# Recognition of an acetyltransferase surface by a helical minibinder

An asparagine projects from a helix of acetyltransferase EV102420_07_00440, offering an amide that can both donate and accept hydrogen bonds. The site around it includes a leucine, two valines, a stretch of loop backbone and several basic side chains. The mutants below vary a 91-residue minibinder directed at this surface. Structures and effects on binding alike come from a prediction model, and are presumably sensible estimates rather than measurements.

Target sequence: MEIRVFRQADFEEVITLWERCDLLRPWNDPEMDIERKLNHDVSLFLVAEVGGEVVGTVMGGYDGHRGSAYYLGVHPEFRGRGIANALLNRLEKKLIARGCPKINIQVREENDLVLGMYERLGYEHADVINLGKRLIEDEEY

Starting binder: GVMRMIQEGDETLRQLLQLFAKIDQQGGATDEEFEEFARLLERLYRQAERLEKEVEANYPDDEDARDALTIFQTEAEYFQMSMKKWDKKRQ

Co-folded model of the target and the binder:
């Protein structure tokens, strides 16, 4: 297993993986999300590769205040091998090297399996209300 | 050394990202902006080639150097595709 930065050749395989992981939503265009990341900072957009196949992703970020992680997914046939842990550990190492003091993530409250995974990795529930506002509408895919 | 090569590539990449943002916001490149972008992109390609040779020869297992090389190659390829789109619009 190799963890590395996203390559342009990964583009279609990553979107296919996100479909398999149920990470795609009609209000977010995944191609535009990748392009926005390429236009900003690709350095924390990580993929996990096994035998030449992309089997996991995390789209990490650092805004100068906090780290973030989006599009965390592992191919269903490759789950249970510590791939998500490896992706997050590598992202955390890169964020620490930049002086980032804290990473925040969002998890739907009904997703107990994902919450349990993050808890085992030392993530704690934040006692805050998370609010969002759509600023630019994507075309539905 | 390898660290200086990475720092030089990072600087070129930062300039490309800044100019990209300007061109994208205004809906296209002027001839001067297109020429400047092309010069910076050629520089990034050369920096990536030099870094690739250095990494392969002397730092094949250095994760940070390999990541930097991948970043430069990925962004250069993306910028090349973007420049082709702008060139069609300019003509």
């Amino acid at each position: 297993m190799e963890i590395r930065v996203f390559r342009q050749a990964d583009f279609e395989e990553v979107i296919t993986l996100w479909e398999r992981c149920d990470l795609l939503r009609p209000w977010n265009d995944p191609e535009m999300d990748i392009e926005r990341k390429l236009n900003h900072d690709v350095s924390l957009f990580l993929v996990a590769e096994v035998g030449g196949e992309v089997v996991g992703t995390v789209m990490g970020g650092y805004d100068g205040h906090r780290g973030s992680a989006y599009y965390l997914g592992v191919h269903p046939e490759f789950r249970g091998r510590g791939i998500a842990n490896a992706l997050l550990n590598r992202l955390e190492k890169k964020l620490i090297a930049r002086g980032c003091p804290k990473i925040n993530i969002q998890v739907r409250e009904e997703n107990d399996l994902v919450l349990g995974m993050y808890e085992r990795l030392g993530y704690e529930h934040a006692d805050v209300i998370n609010l969002g506002k759509r600023l630019i509408e994507d075309e539905e895919y | 050394g390898v660290m200086r090569m990475i720092q030089e590539g990072d600087e070129t990449l930062r300039q490309l990202l800044q100019l990209f943002a300007k061109i994208d916001q205004q809906g296209g490149a002027t001839d001067e902006e297109f020429e400047e972008f092309a010069r910076l992109l050629e520089r990034l390609y050369r920096q990536a080639e030099r870094l690739e040779k250095e990494v392969e020869a002397n730092y094949p297992d250095d994760e940070d150097a390999r990541d930097a090389l991948t970043i430069f190659q990925t962004e250069a390829e993306y910028f090349q595709m973007s420049m082709k789109k702008w060139d069609k619009k300019r003509q």

In the starting model, Leu17 and Phe20 of binder helix 1 and Tyr78 of helix 3 gather around that asparagine, target Asn39. Helix 3 supplies the rest of the interface. Each mutant is made from, and compared with, the best design so far, called the template.

1. E77Y replaces a helix 3 glutamate that rests against target Gln8. The mutant ranks worse. Tyrosine meets the same glutamine and finds no further partner, so its ring apparently offers nothing to offset the loss of a well-solvated, helix-favoring residue.

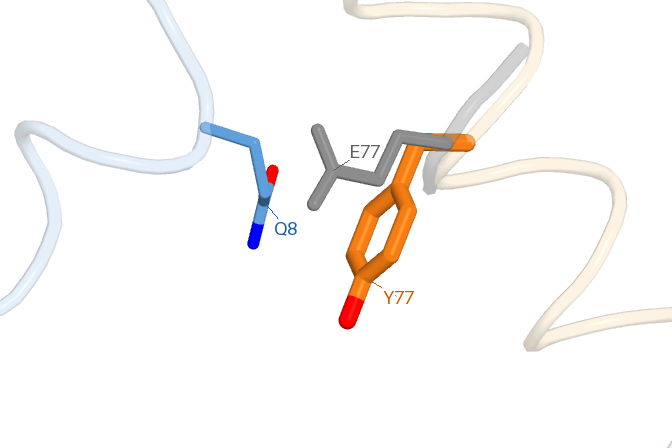
E77Y beside target Gln8, with the old side chain in gray, the new one in orange and the target's residues in blue. Dashes in these pictures mark polar contacts in a single prediction; the text counts only contacts that most of the models share.

2. Y78H changes the helix 3 tyrosine that lies against target Leu38 and Asn39 and hydrogen-bonds to the latter. Predicted affinity rises sharply, and the mutant becomes the template. Histidine retains the Leu38 contact and the hydrogen bond without pressing on Asn39. Elsewhere, binder Leu17 reaches target His40, and binder Thr70 leaves target Arg7. The smaller ring may make the same polar link with less crowding.

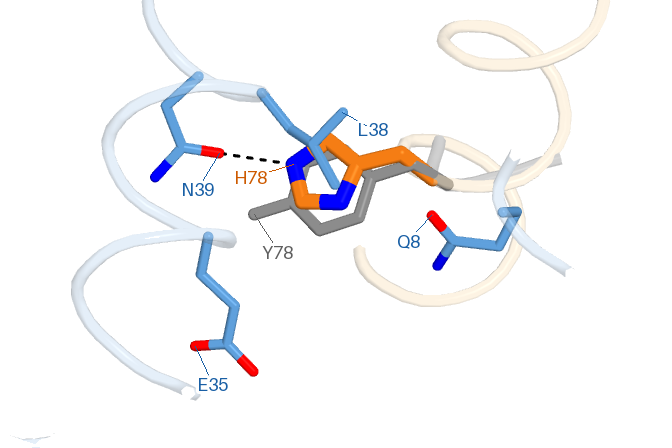
Y78H with target Gln8, Glu35, Leu38 and Asn39.

3. F20N puts an amide on helix 1 where a phenyl ring leans on target Asn39. The replacement is predicted to strengthen binding and joins Y78H in the template. Asn20 hydrogen-bonds to Asn39, binder Leu17 shifts from target His40 to Asn39, and binder Thr70 regains target Arg7. Pairing amide with amide probably satisfies the target's asparagine better than covering it with hydrocarbon.

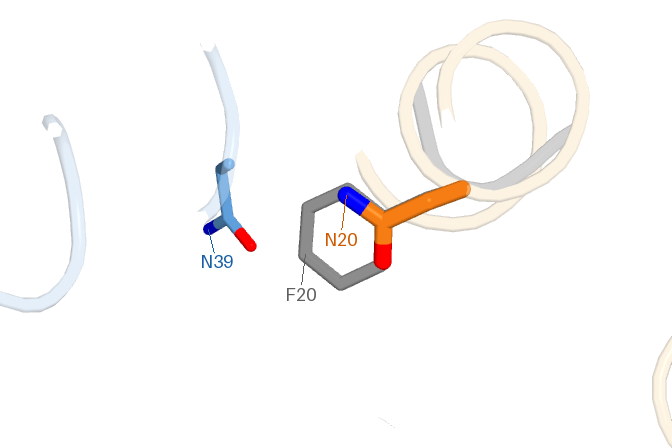
F20N next to target Asn39.

4. R66K+D67Y alters adjacent residues of helix 3. Arg66 forms a salt bridge with target Glu2 and lies near the like-charged Arg7, while Asp67 touches target Val5 and pairs with Arg90 and Lys94. Predicted affinity falls steeply, and the binder can no longer be placed reliably. Loss of the aspartate's charge is a plausible cause, although the two replacements cannot be separated here.

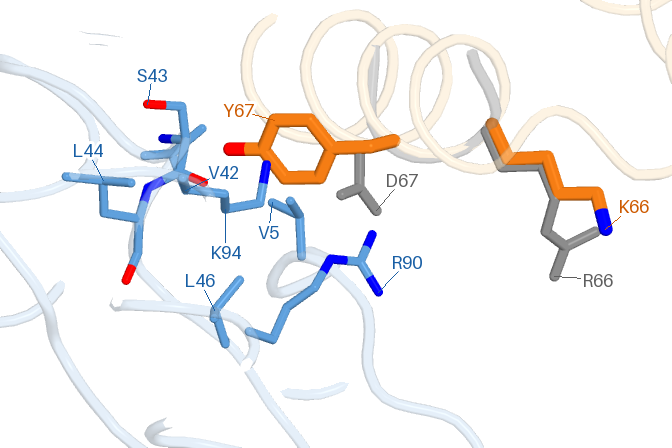
R66K+D67Y laid onto the template's pose, near target Val5, Ser43, Arg90 and Lys94.

5. H78Q exchanges the binder's imidazole, which contacts target Leu38 and hydrogen-bonds to Asn39, for a flexible amide. The mutant ranks far worse, and its position on the target is uncertain. Glutamine can also form hydrogen bonds, which suggests that the flat, rigid shape of histidine matters as well as its polarity.

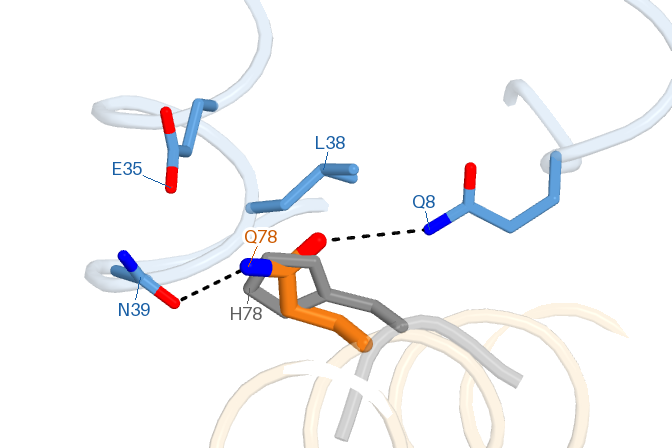
H78Q with target Gln8, Glu35, Leu38 and Asn39.

6. D67Y+E75Y removes two carboxylates from helix 3: Asp67, the partner of target Val5, Arg90 and Lys94, and Glu75, which lies across target Leu38 and Val42. The pair is expected to hurt binding greatly. Tyr67 touches target Val5, Ser43 and Lys94 and hydrogen-bonds to Arg98 and the Ser43 backbone. Tyr75 keeps the glutamate's neighbors and bonds to their backbone, and binder Met81 reaches target Gln8. However, the salt bridges of position 67 vanish, as does that between binder Glu63 and target Arg90. The new contacts seem a poor exchange for this charge pairing, though neither replacement is tested alone.

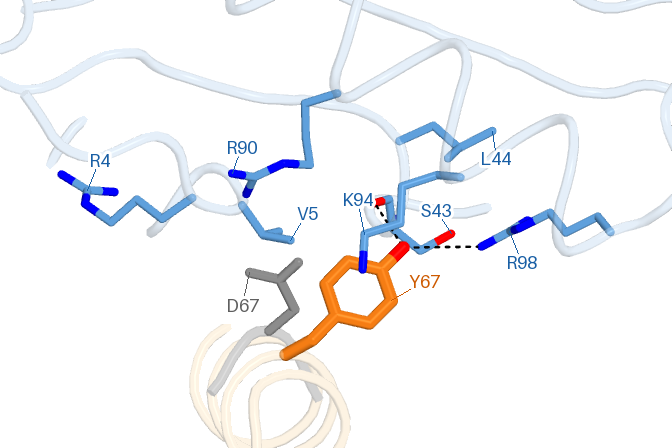
D67Y among target Val5, Ser43, Arg90, Lys94 and Arg98.

7. H78Y returns tyrosine to the place where histidine meets target Leu38 and Asn39, now with Asn20 in the binder. Predicted affinity decreases. Tyrosine keeps the Leu38 contact and the hydrogen bond and again presses on Asn39, while binder Glu63 gains a salt bridge to target Lys93. The compact ring appears to fit better whether position 20 holds phenylalanine or asparagine.

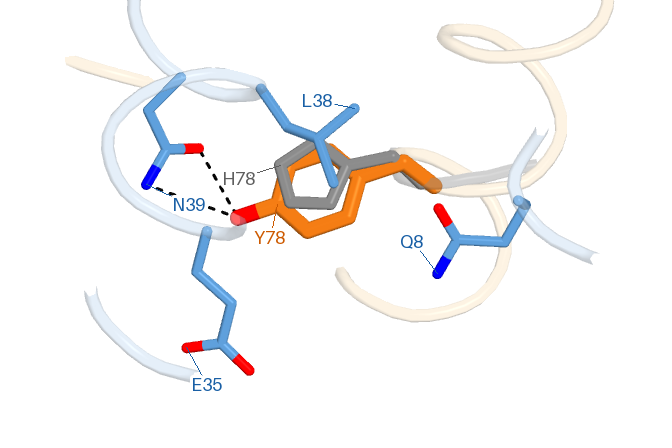
H78Y with target Gln8, Glu35, Leu38 and Asn39.

8. L17M+H78Y changes two binder neighbors of target Asn39, the leucine that touches it and the histidine that hydrogen-bonds to it. The mutant ranks worse. Both new side chains lie against Asn39, and tyrosine retains the hydrogen bond. Binder Met81 gains target Gln8, while binder Thr70 loses target Arg7. Since H78Y alone also ranks worse, methionine evidently provides no rescue, but its own effect is unclear.

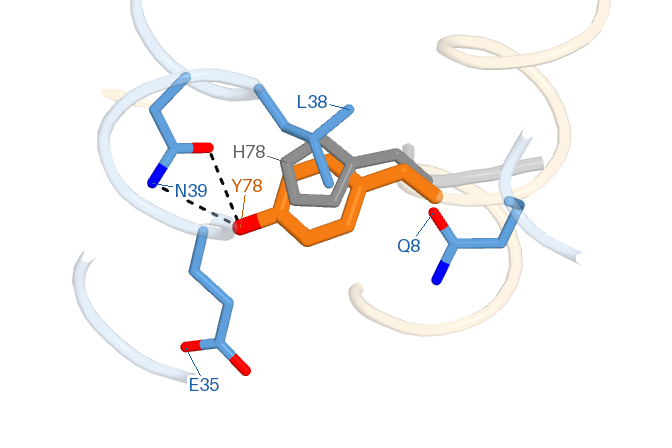
The H78Y replacement of L17M+H78Y, with target Gln8, Glu35, Leu38 and Asn39.

9. E63P replaces a helix 3 glutamate that lies along target Arg90 and forms a salt bridge with it. Predicted affinity is essentially unchanged, and the template stays. Proline only grazes Arg90, but binder Asp64 takes over the salt bridge. That substitute pairing probably covers the loss, and proline is generally least disruptive near the start of a helix.

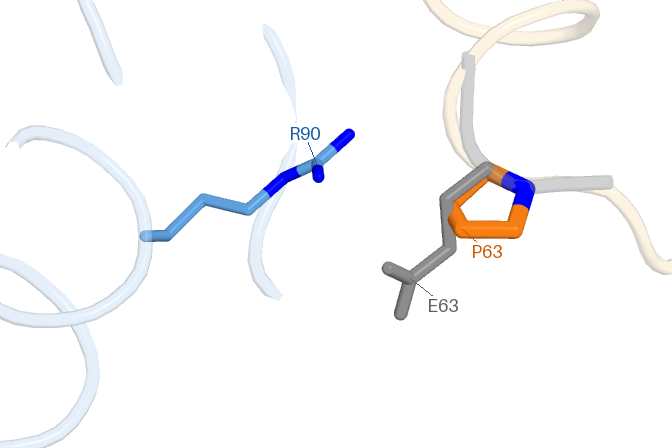
E63P beside target Arg90.

10. E75I places a branched hydrocarbon where the binder's glutamate rests on target Leu38 and Val42. The mutant ranks about level with the template and is not carried forward. Isoleucine touches the same residues, suggesting that this position contributes through its aliphatic portion and has little need of a charge.

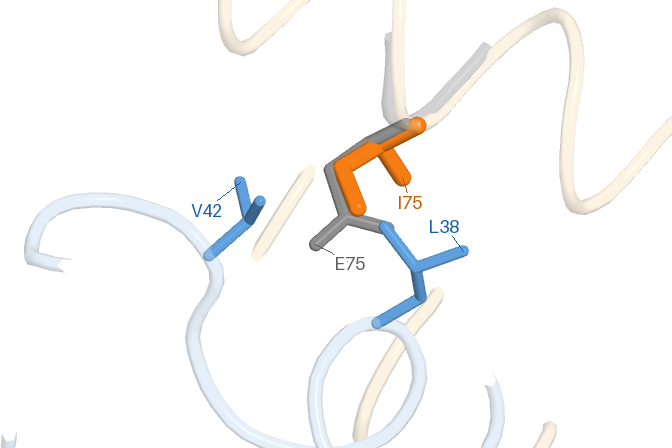
E75I with target Leu38 and Val42.

11. F79L trims a helix 3 phenylalanine that has only glancing contact with target Leu38 and Asn39. The replacement is predicted to weaken binding. Leucine makes no lasting contact with the target. So small a change at the interface hardly explains the result, and the ring may instead support the binder's own fold.

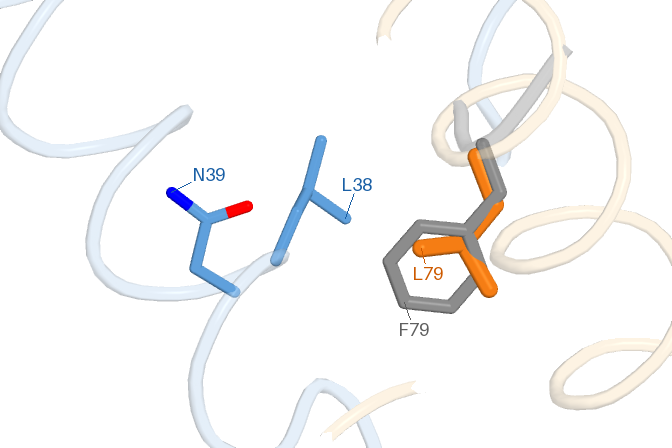
F79L near target Leu38 and Asn39.

12. M3A+L17Q alters helix 1 at Met3, which has no regular target partner, and Leu17, which touches target Asn39. Predicted affinity falls. Ala3 likewise has no partner, and Gln17 trades the Asn39 contact for a hydrogen bond to the backbone of target His40. Nonpolar cover may be worth more here than that bond, though an effect of M3A on the fold cannot be excluded.

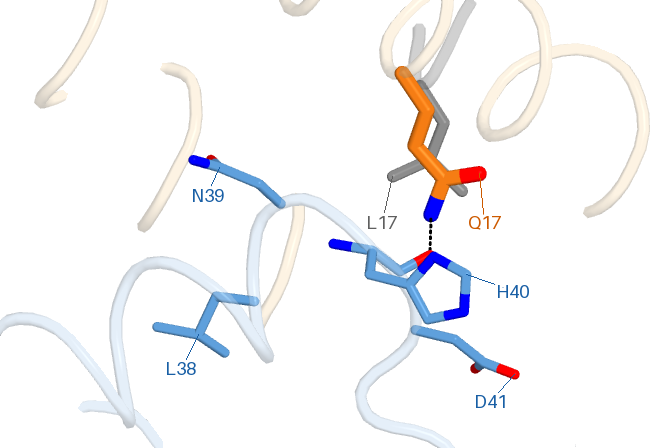
L17Q with target Leu38, Asn39, His40 and Asp41.

13. T74I replaces the helix 3 threonine that sits against target Phe6 and Arg7 and hydrogen-bonds to the Phe6 backbone. The mutant ranks far worse, and no dependable bound arrangement emerges. Isoleucine is also β-branched, but it is larger and lacks the hydroxyl. It probably crowds the loop while leaving a backbone group without a partner.

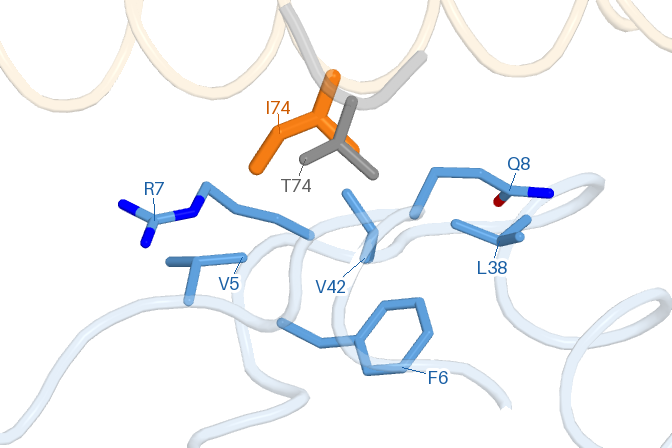
T74I with target Val5, Phe6, Arg7, Gln8, Leu38 and Val42.

14. H78F substitutes a nonpolar ring for the binder histidine that contacts target Leu38 and bonds to Asn39. This is expected to hurt binding. Phenylalanine touches both residues but cannot form the hydrogen bond. Like tyrosine, it costs less than glutamine, consistent with a ring preserving part of the fit.

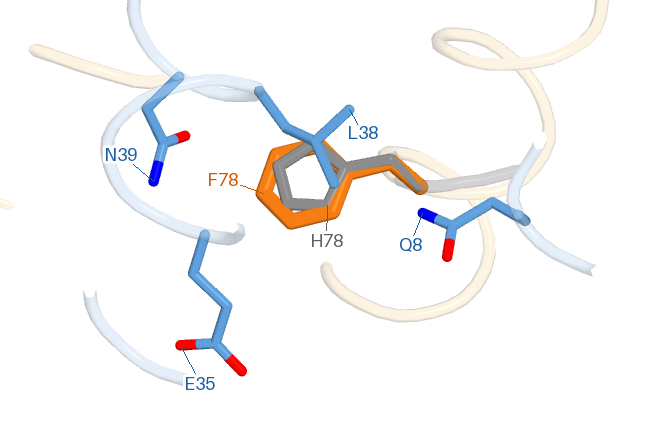
H78F with target Gln8, Glu35, Leu38 and Asn39.

15. A68S adds a hydroxyl to a helix 3 alanine that has no persistent contact with the target. Predicted affinity holds about steady, and the template is retained. Serine also finds no target partner, which probably explains why so modest a change is tolerated.

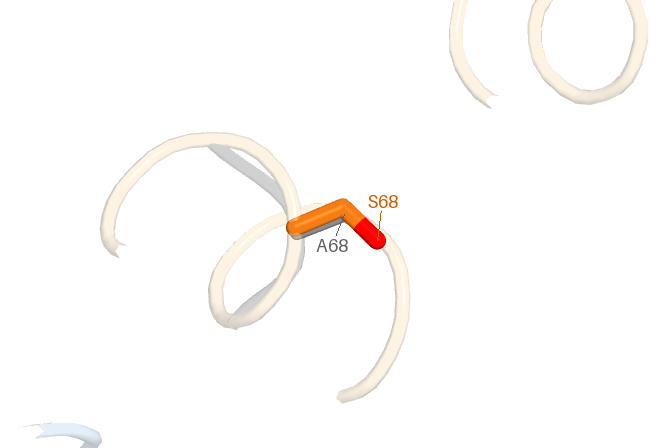
A68S, with no target residue close enough to be drawn.

16. H78T puts a short, β-branched side chain in place of the binder histidine that reaches target Leu38 and Asn39. Predicted affinity decreases greatly. Threonine loses both partners and hydrogen-bonds to target Gln8 instead. Binder Leu17 also parts from Asn39, and binder Glu75 from Leu38, suggesting that a ring at position 78 helps seat the surrounding interface.

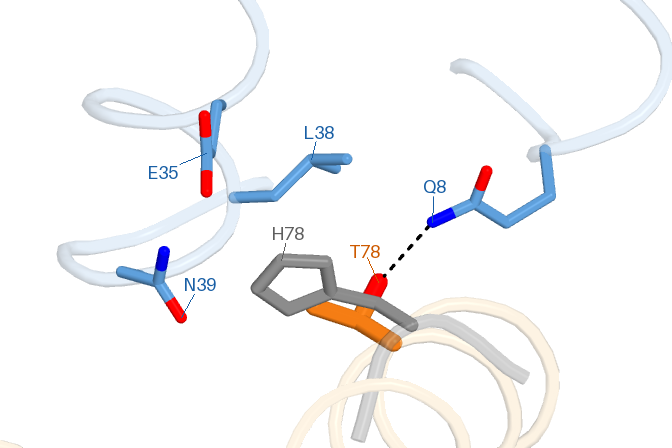
H78T with target Gln8, Glu35, Leu38 and Asn39.

17. I71V+F72H shortens the helix 3 isoleucine that contacts target Val5, Val42 and Ser43, and changes the adjacent phenylalanine, which has no consistent target contact. The mutant ranks better and becomes the template. Valine keeps the isoleucine's partners, His72 stays out of the interface, and binder Met81 gains target Gln8. A smaller residue at position 71 might let the helix settle closer, but the contacts do not establish this, and neither replacement can be credited alone.

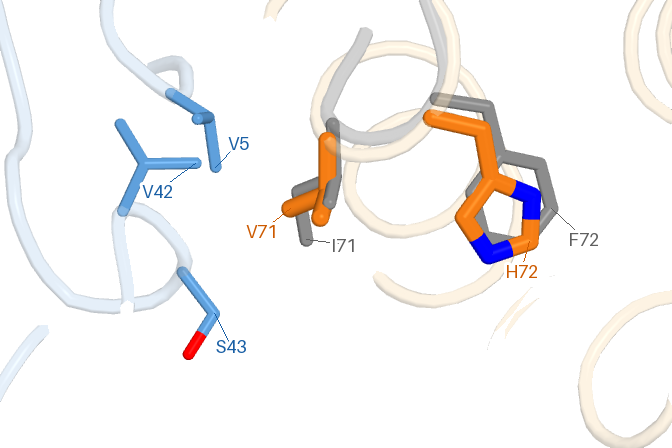
I71V+F72H with target Val5, Val42 and Ser43.

The best design of the series is F20N+I71V+F72H+Y78H. It ranks far better than the starting binder, and its confidently modelled interface also includes a salt bridge from binder Lys85 to target Glu35.

Final binder: GVMRMIQEGDETLRQLLQLNAKIDQQGGATDEEFEEFARLLERLYRQAERLEKEVEANYPDDEDARDALTVHQTEAEHFQMSMKKWDKKRQ

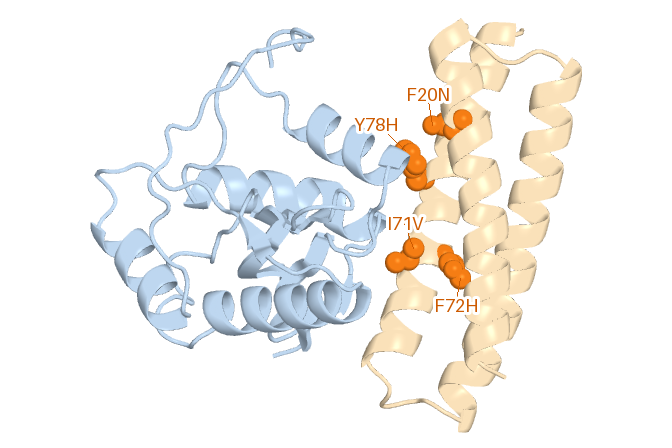
The final complex, with the target in pale blue, the binder in pale orange and the side chains that differ from the start as orange spheres.

The predictions favor compact polar partners for target Asn39: asparagine at binder position 20 and histidine at 78, with Leu17 alongside. At position 78, larger rings are expected to weaken binding, and glutamine or threonine to weaken it much more. In the middle of helix 3, the models prefer threonine at 74, where it bonds to the backbone of target Phe6. They also favor valine at 71, against target Val5, Val42 and Ser43, although it is assessed only together with His72.

Opposite target Arg90 and Lys94, the predictions favor acidic side chains, with Asp67 retained and another carboxylate supplied from binder position 63 or 64. Position 75 accepts glutamate or isoleucine, and 68 alanine or serine, while Glu77 and Phe79 are better kept. The main thing to avoid is bulk in place of a well-matched polar residue: every mutant that introduces a tyrosine ranks below its template, even when it adds contacts.